How does a binder grip a surface where methionine and leucine side chains lie among lysines, aspartates and backbone groups that can hydrogen-bond to water instead? That is the problem posed by this site on a gamma-butyrobetaine hydroxylase-like N-terminal domain-containing protein from Verrucomicrobiota. All structures and binding effects here are computed predictions, not experimental results.

The target, possibly one domain of the full protein: MKPTDIQIIGEEMAIKWDNGDESFVRLAKLRKACPCAGCKGEMDVMGNLYKGPDRPYKLSSFRIRTIKYVGGYAIQPTWEDDHSSGLFAFDYLRAVADSPGDE

The starting nanobody: DVQLVESGGGLVQPGGSLRLSCAASGRTSGILVMGWFRQAPGKEREFIGAIFWFSGDTYYALSEKGRFTISRDNSKNTLYLQMNSLRPEDTAVYYCAAIGIDSYMGSKYKYWGQGTLVTVSS

A model of the two together, with the target as the first chain:
């Protein structure tokens, strides 16, 4: 399943999929789900995943400057805080968009 | 809505090997981490190791001394645990577990299999 169109509308990413589905995902949720090594967290000796209490997000961390398609299988956003190391594979992107919102 | 089913347990002699499998079904595109745990009789559950599903990065508990290897087959949504040089103290029920996108911020293994028994005995 692949995106056919991606638009930034306010604080959300709107995604049209090649099967006709549409998704809307808040940019803050997408940023917090960034899959890069620095964002996905660390694992302790008991198997617990944690990201630490001092995640330094700014308002610019939740705004997208550009989006690059990578190899026909992923998108790579560049965020306004200059973060660009996350590759969102299309199946992961769909899973993030479909998951319940967390606050 | 992710189901995990372990298989491959059984009786094995000391020094032997086993490969455990954990098949994931349901909404598997939301799996972020899969891991292995075990629980011996009368003991607390012990973390063995885990894999970040999309990157393939693995993490092992400090108690593992290179005898166990975690791998995955994304096309079959299956996690593996290769156990070598097995010892009687490895006797335990082995569990597969997953962190999904719906539990990611809580850092919890929300999905668990039923377990598969490994007995290491002469």
């Amino acid at each position: 399943m692949k995106p056919t169109d991606i638009q930034i509308i306010g604080e959300e990413m709107a995604i049209k999929w090649d099967n006709g589905d549409e998704s809307f995902v808040r940019l803050a949720k997408l940023r917090k789900a960034c899959p890069c090594a620095g964002c996905k967290g660390e694992m302790d000796v008991m198997g617990n995943l944690y990201k630490g209490p001092d995640r330094p997000y700014k308002l610019s961390s939740f705004r997208i400057r550009t989006i690059k398609y990578v190899g026909g299988y992923a998108i790579q956003p560049t965020w306004e805080d200059d973060h660009s190391s996350g590759l969102f594979a299309f199946d992961y992107l769909r899973a993030v968009a479909d998951s319940p919102g967390d606050e | 809505d992710v189901q995990l089913v372990e298989s491959g347990g059984g009786l094995v002699q000391p020094g032997g090997s086993l490969r455990l499998s954990c098949a994931a079904s349901g909404r598997t595109s939301g799996i972020l981490v899969m891991g292995w745990f075990r629980q011996a009789p009368g003991k607390e559950r012990e973390f063995i190791g885990a894999i970040f599903w999309f990157s393939g990065d693995t993490y092992y508990a400090l108690s593992e001394k290179g005898r166990f290897t975690i791998s995955r087959d994304n096309s079959k949504n299956t996690l593996y645990l290769q156990m070598n040089s097995l010892r009687p103290e490895d006797t335990a029920v082995y569990y597969c577990a997953a962190i999904g996108i719906d539990s990611y911020m809580g850092s919890k293994y929300k999905y668990w299999g039923q377990g598969t028994l490994v007995t290491v005995s002469s």

Numbering runs sequentially along each chain, not by an antibody scheme. Each mutant is made from the best design so far and compared with it.

Problem: Binder Met105, in CDR3, only grazes target Asp102. What does M105D do?

Solution: It is expected to reduce affinity and is dropped. No reliable pose emerges, but repulsion between the two aspartates is a plausible cause.

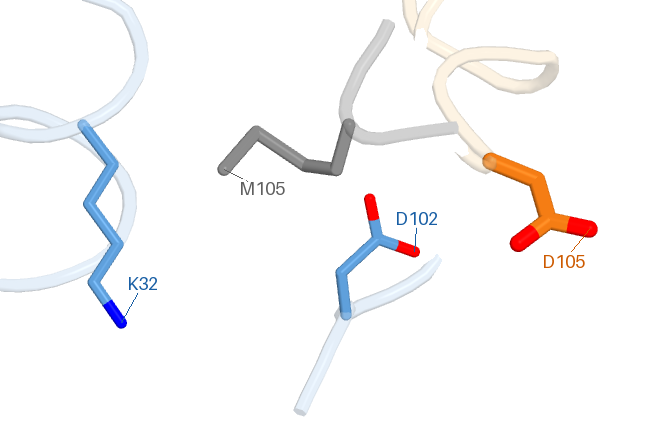
M105D, overlaid on the earlier pose, with the old side chain gray, the new one orange, and target Lys32 and Asp102 blue. Only one of the repeated predictions is pictured each time, with dashes for its possible hydrogen bonds; some don't hold up in repeat predictions, and the text doesn't count them.

Problem: In CDR2, Phe52 rests on target Lys40, Met43 and Leu49, while Tyr104 in CDR3 brushes target Lys32 and Lys51. How does F52L/Y104R fare?

Solution: The mutant is inferior by the score, and its placement is uncertain. Leucine may cover less surface than the ring, or arginine may repel the lysines; the two effects cannot be separated.

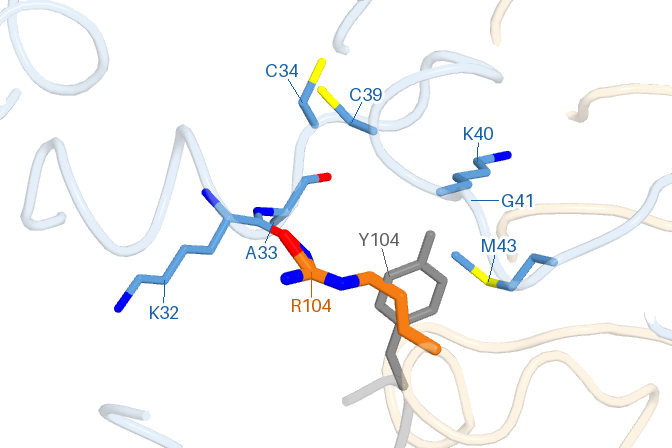
Y104R, with target residues including Lys32, Lys40 and Met43.

Problem: Ala50 in CDR2 touches target Met43. What follows from adding two methyl groups with A50V?

Solution: Predicted affinity is about unchanged, so alanine stays. Valine touches the same methionine, suggesting that either small nonpolar side chain serves.

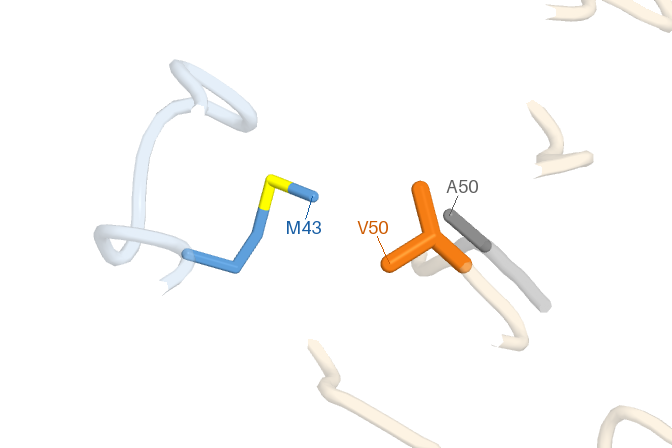
A50V beside target Met43.

Problem: Tyr109 in CDR3 lies against target Gly47 and hydrogen-bonds to its backbone, while binder Tyr104 skims target Lys32 and Lys51. What about Y104Q/Y109T?

Solution: By the model, this mutant is less likely to bind, and it has no dependable pose. Two aromatic rings disappear together, and either loss could be responsible.

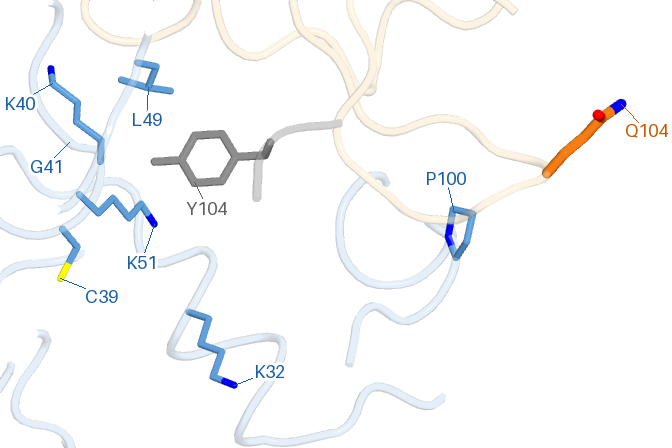
Y104Q, overlaid on the earlier pose, with target residues including Lys32, Leu49 and Lys51.

Problem: Suppose only binder Tyr109, the partner of target Gly47, changes. What is the effect of Y109S?

Solution: This replacement is expected to reduce affinity. The geometry is unresolved, but serine is probably too short to cover the glycine, whose exposed backbone suits a flat ring.

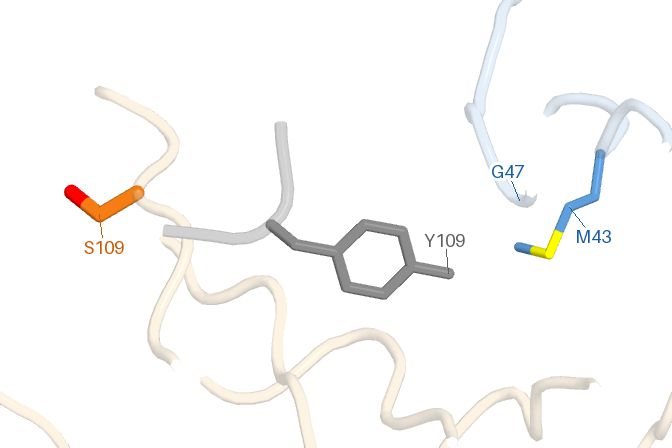
Y109S, overlaid on the earlier pose, with target Met43 and Gly47.

Problem: Return to binder Phe52, set against target Lys40, Met43 and Leu49. How does F52W compare?

Solution: It is superior by the score and is carried forward. Tryptophan keeps all three contacts and hydrogen-bonds to the backbone of target Lys40, although framework Leu62 leaves target Val45. The indole NH, a donor that phenylalanine lacks, may supply the advantage as long as the pose allows that bond.

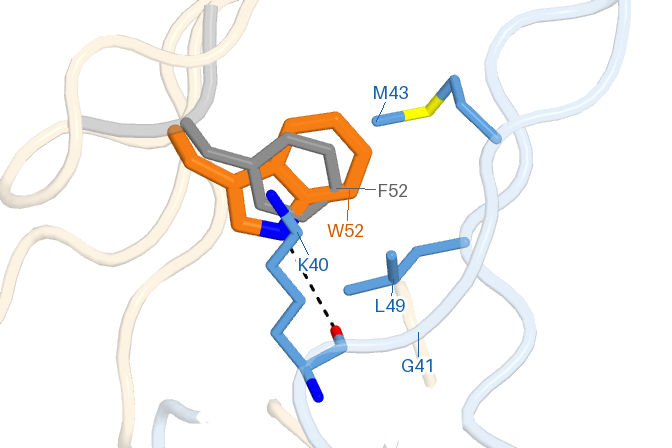
F52W among target Lys40, Gly41, Met43 and Leu49.

Problem: Tyr59 in CDR2 now lies along target Met43, Asp44 and Val45, with a hydrogen bond to the Val45 backbone. What happens when Y59F removes its hydroxyl?

Solution: The score hardly moves, and tyrosine stays. Phenylalanine meets the same three residues, so the ring appears to matter more than the hydrogen bond.

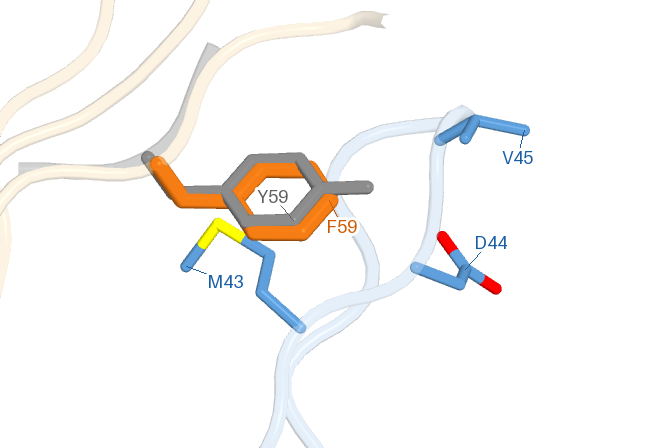
Y59F with target Met43, Asp44 and Val45.

Problem: Val33 in CDR1 lightly touches target Met43 and Leu49, and binder Trp52 covers both along with target Lys40. Where does V33F/W52Q rank?

Solution: It is inferior by the score, with no trustworthy pose. Phenylalanine might crowd the patch and glutamine might cover it poorly, but neither is tested alone.

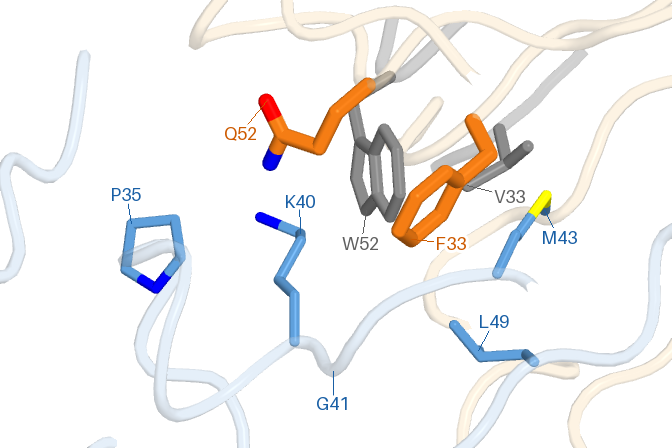
V33F/W52Q with target residues including Lys40, Met43 and Leu49.

Problem: Binder Tyr109 still covers target Gly47 and bonds to its backbone. What would you predict for Y109F?

Solution: The mutant is about as likely to bind, by the model, and is not adopted. Phenylalanine loses the hydrogen bond but contacts target Gly47 and Met43. Set beside the serine result, this suggests that the ring is the useful part.

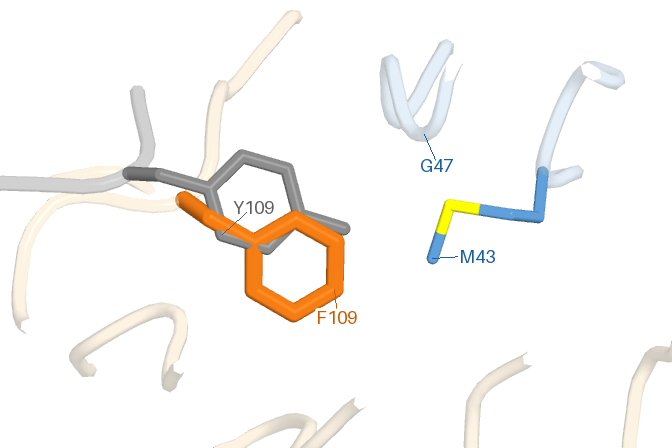
Y109F with target Met43 and Gly47.

Problem: Binder Val33 sits at the fringe of target Met43 and Leu49. How does the design respond to V33E?

Solution: The replacement is expected to reduce affinity sharply, and the model cannot place the binder reliably. A carboxylate beside these nonpolar side chains probably gives up water without gaining a partner. Even a light contact can lie where charge is costly.

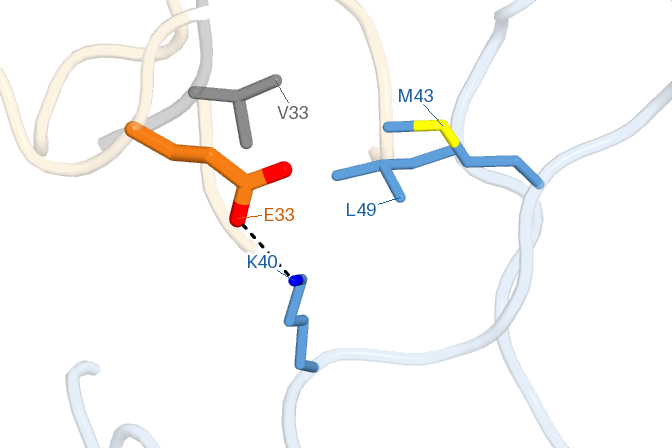
V33E with target Lys40, Met43 and Leu49.

Problem: The binder's Asp102, in CDR3, just reaches target Pro100. What comes of D102W?

Solution: Predicted affinity stays much the same, and aspartate is retained. Tryptophan contacts target Lys29, Lys32, Ala33 and Gly101, and hydrogen-bonds to target Ser99 and the Pro100 backbone. Elsewhere, binder Phe54 gains target Ala95, while binder Trp52 loses its bond to target Lys40. Gains and losses may cancel; more contacts need not mean a better design.

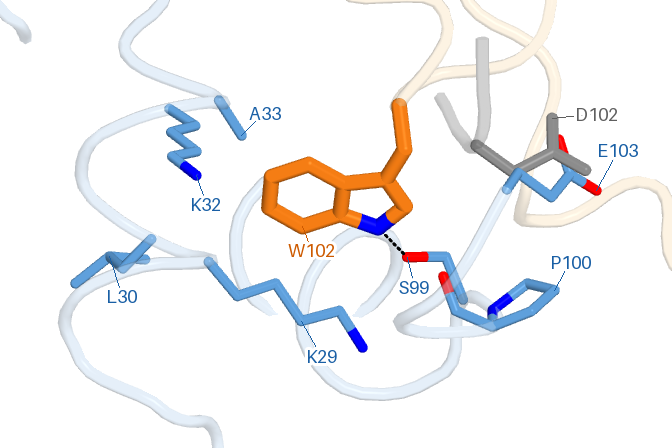
D102W, with the old binder overlaid on the new pose, near target Lys29, Lys32, Ser99 and Pro100.

Problem: Binder Tyr59 lines target Met43 through Val45, and Ile99 in CDR3 leans on target Leu49. What does Y59V/I99W do?

Solution: By the model, the mutant is far less likely to bind, and no clear pose results. Removing one ring may leave a gap and adding another may cause a clash, but their shares are unknown.

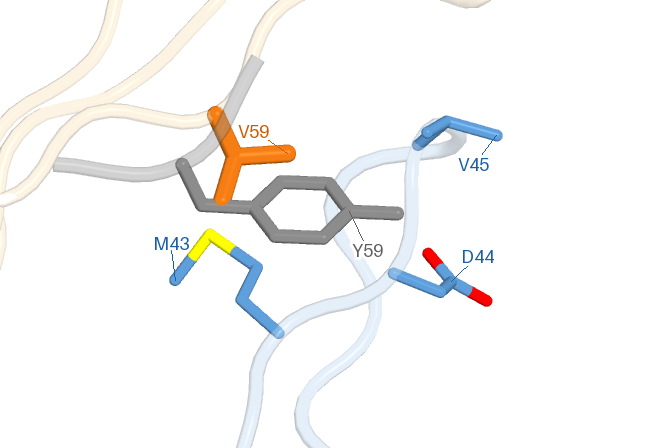
Y59V with target Met43, Asp44 and Val45.

Problem: Gly106 in CDR3 has no consistent contact with the target. How does G106Y fare?

Solution: It is expected to enhance affinity greatly and joins the best design so far. Tyrosine hydrogen-bonds to target Asp44 and Asn48 and lies against Asn48 and Tyr50, probably exploiting a mixed polar and aromatic surface beyond glycine's reach. Other contacts shift too. Binder Phe54 gains target Asp91 and Ala95, and binder Ile101 also gains Ala95, while framework Phe47 leaves target Met43 and Val45, and binder Tyr59 leaves target Asp44.

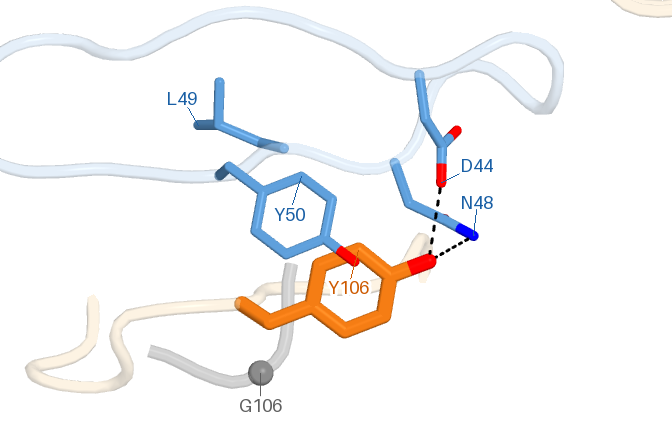
G106Y, with the old binder overlaid on the new pose, beside target Asp44, Asn48, Leu49 and Tyr50.

Problem: Ser107 in CDR3 pairs backbone to backbone with target Leu49 and hydrogen-bonds to target Lys51. What follows from S107R?

Solution: The mutant is far inferior by the score and lacks a credible pose. A long, positive side chain beside the lysine may disrupt the close backbone pairing.

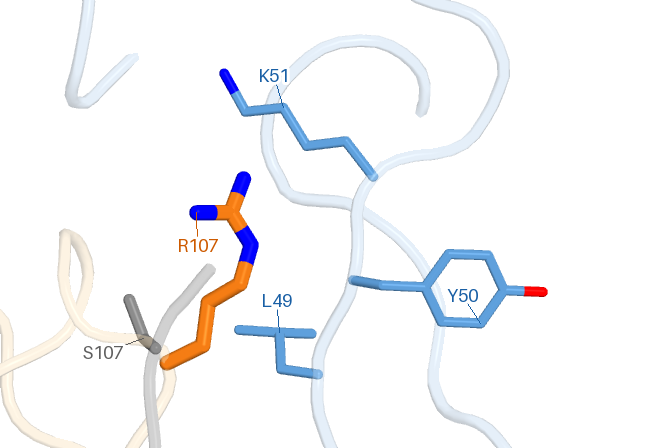
S107R with target Leu49, Tyr50 and Lys51.

Problem: Arg27 in CDR1 hydrogen-bonds to the backbone of target Asp98, and binder Ser107 holds target Leu49 and Lys51. What about R27Y/S107M?

Solution: Together they are expected to reduce affinity severely, leaving the pose in doubt. Methionine is uncharged, so bulk at binder position 107 could explain both this and the arginine result, though losing Arg27 may contribute.

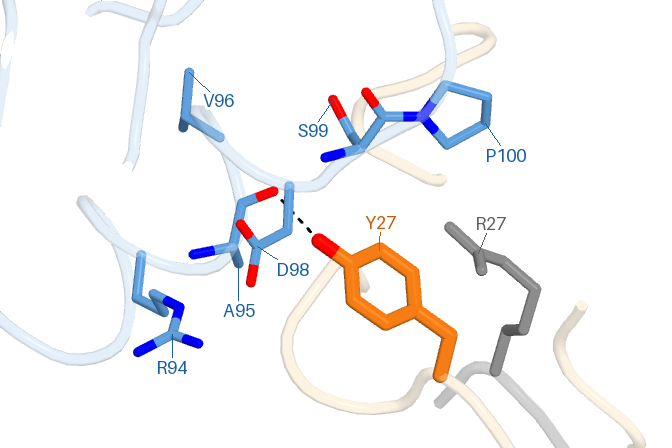
R27Y with target residues including Arg94, Asp98 and Ser99.

Problem: Phe54 in CDR2 meets Asp91, Tyr92 and Ala95 on a target helix. Binder Tyr104 bonds through its backbone to target Lys51, and also touches target Glu103 and bonds to that residue's backbone. How does F54Y/Y104K compare?

Solution: It is more likely to bind, by the model, and both replacements are kept. Tyr54 meets the same helix residues, while Lys104 keeps the Lys51 bond but loses Glu103. These contacts do not explain the gain, and neither replacement can claim it alone.

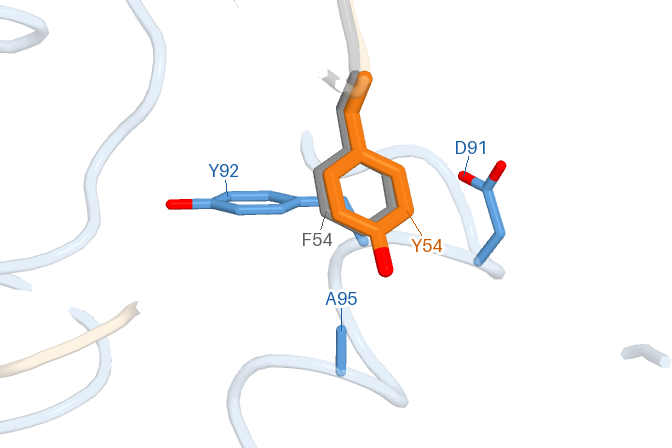
F54Y with target Asp91, Tyr92 and Ala95.

Problem: Binder Ile99 now makes only glancing contact with target Gly47 and Leu49. What is the effect of I99Q?

Solution: The mutant is inferior by the score. Glutamine hydrogen-bonds to the Gly47 backbone, but binder Ile101 loses target Tyr92, and binder Tyr109 no longer rests on target Asn48. The new bond may not repay those losses and the cost of removing water from an amide.

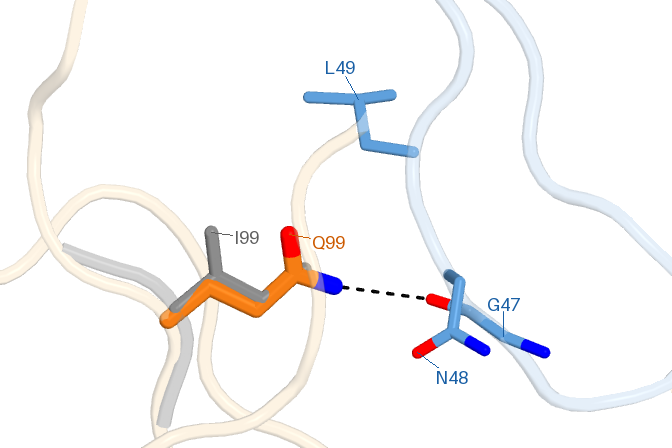
I99Q with target Gly47, Asn48 and Leu49.

Problem: Binder Trp52 currently sits on target Lys40, Met43 and Leu49. What happens when W52F restores the original residue?

Solution: Little change in affinity is expected, and tryptophan stays. Phenylalanine makes the same contacts. In this design tryptophan already lacks its bond to the Lys40 backbone, which may explain why its earlier advantage fades.

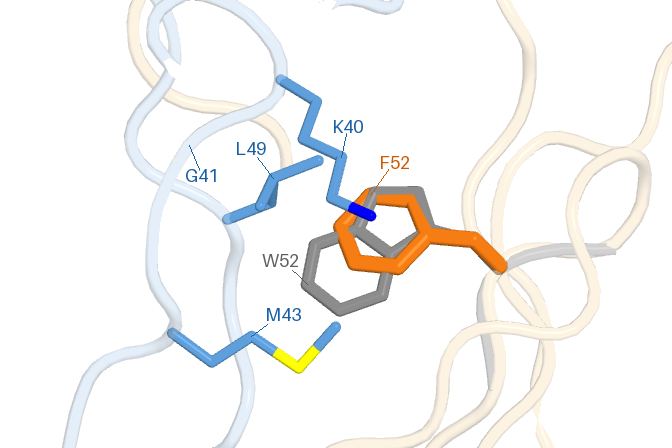
W52F among target Lys40, Gly41, Met43 and Leu49.

Problem: Binder Tyr106 bonds to target Asp44 and Asn48 and rests against Asn48 and Tyr50. How does Y106R fare?

Solution: By the model, it is less likely to bind. Arginine touches and hydrogen-bonds to target Tyr50 but misses Asp44 and Asn48. Binder Lys108 and Tyr109 also lose target Asn48, although binder Ile99 gains target Leu49. The tyrosine seems to hold this stretch of CDR3 in place better than a flexible cation does.

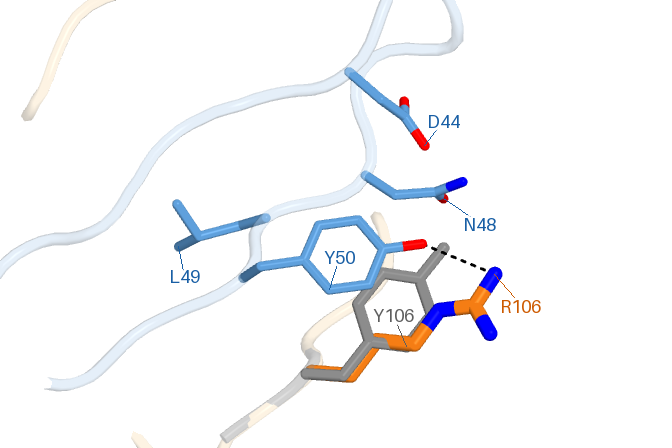
Y106R with target Asp44, Asn48, Leu49 and Tyr50.

The best design overall carries F52W/F54Y/Y104K/G106Y. It is far superior to the start by the score, and its interface is predicted with confidence.

Its sequence: DVQLVESGGGLVQPGGSLRLSCAASGRTSGILVMGWFRQAPGKEREFIGAIWWYSGDTYYALSEKGRFTISRDNSKNTLYLQMNSLRPEDTAVYYCAAIGIDSKMYSKYKYWGQGTLVTVSS

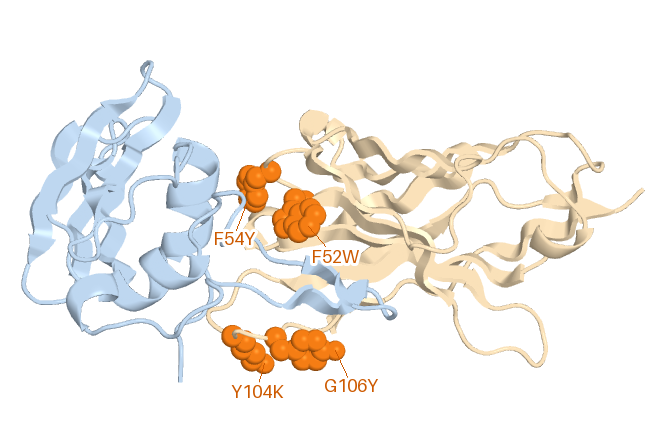
The final complex, with the target pale blue, the binder pale orange, and side chains that differ from the start as orange spheres.

What, then, does this target want? The predictions favor a CDR3 that runs along target Gly47 to Lys51, held by backbone hydrogen bonds. Within that loop they favor tyrosine at 106, the largest single gain, to reach target Asp44, Asn48 and Tyr50; a small serine at 107; and an aromatic ring at 109, with or without a hydroxyl.

Around target Met43 and Leu49, they favor nonpolar cover from the binder: valine at 33, alanine or valine at 50, tryptophan or phenylalanine at 52, tyrosine or phenylalanine at 59, and isoleucine at 99. Binder Tyr54 and Ile101 cover the target helix around Tyr92, though Tyr54 and Lys104 are supported only as a pair. Modelled salt bridges join binder Asp57 to target Lys40 and binder Asp102 to target Lys51.

The predictions argue against negative charge at binder positions 33 and 105, glutamine at 99, arginine at 106, bulk at 107, and trading the interface rings for small side chains. An added hydrogen bond appears to help only when the packing around it holds up.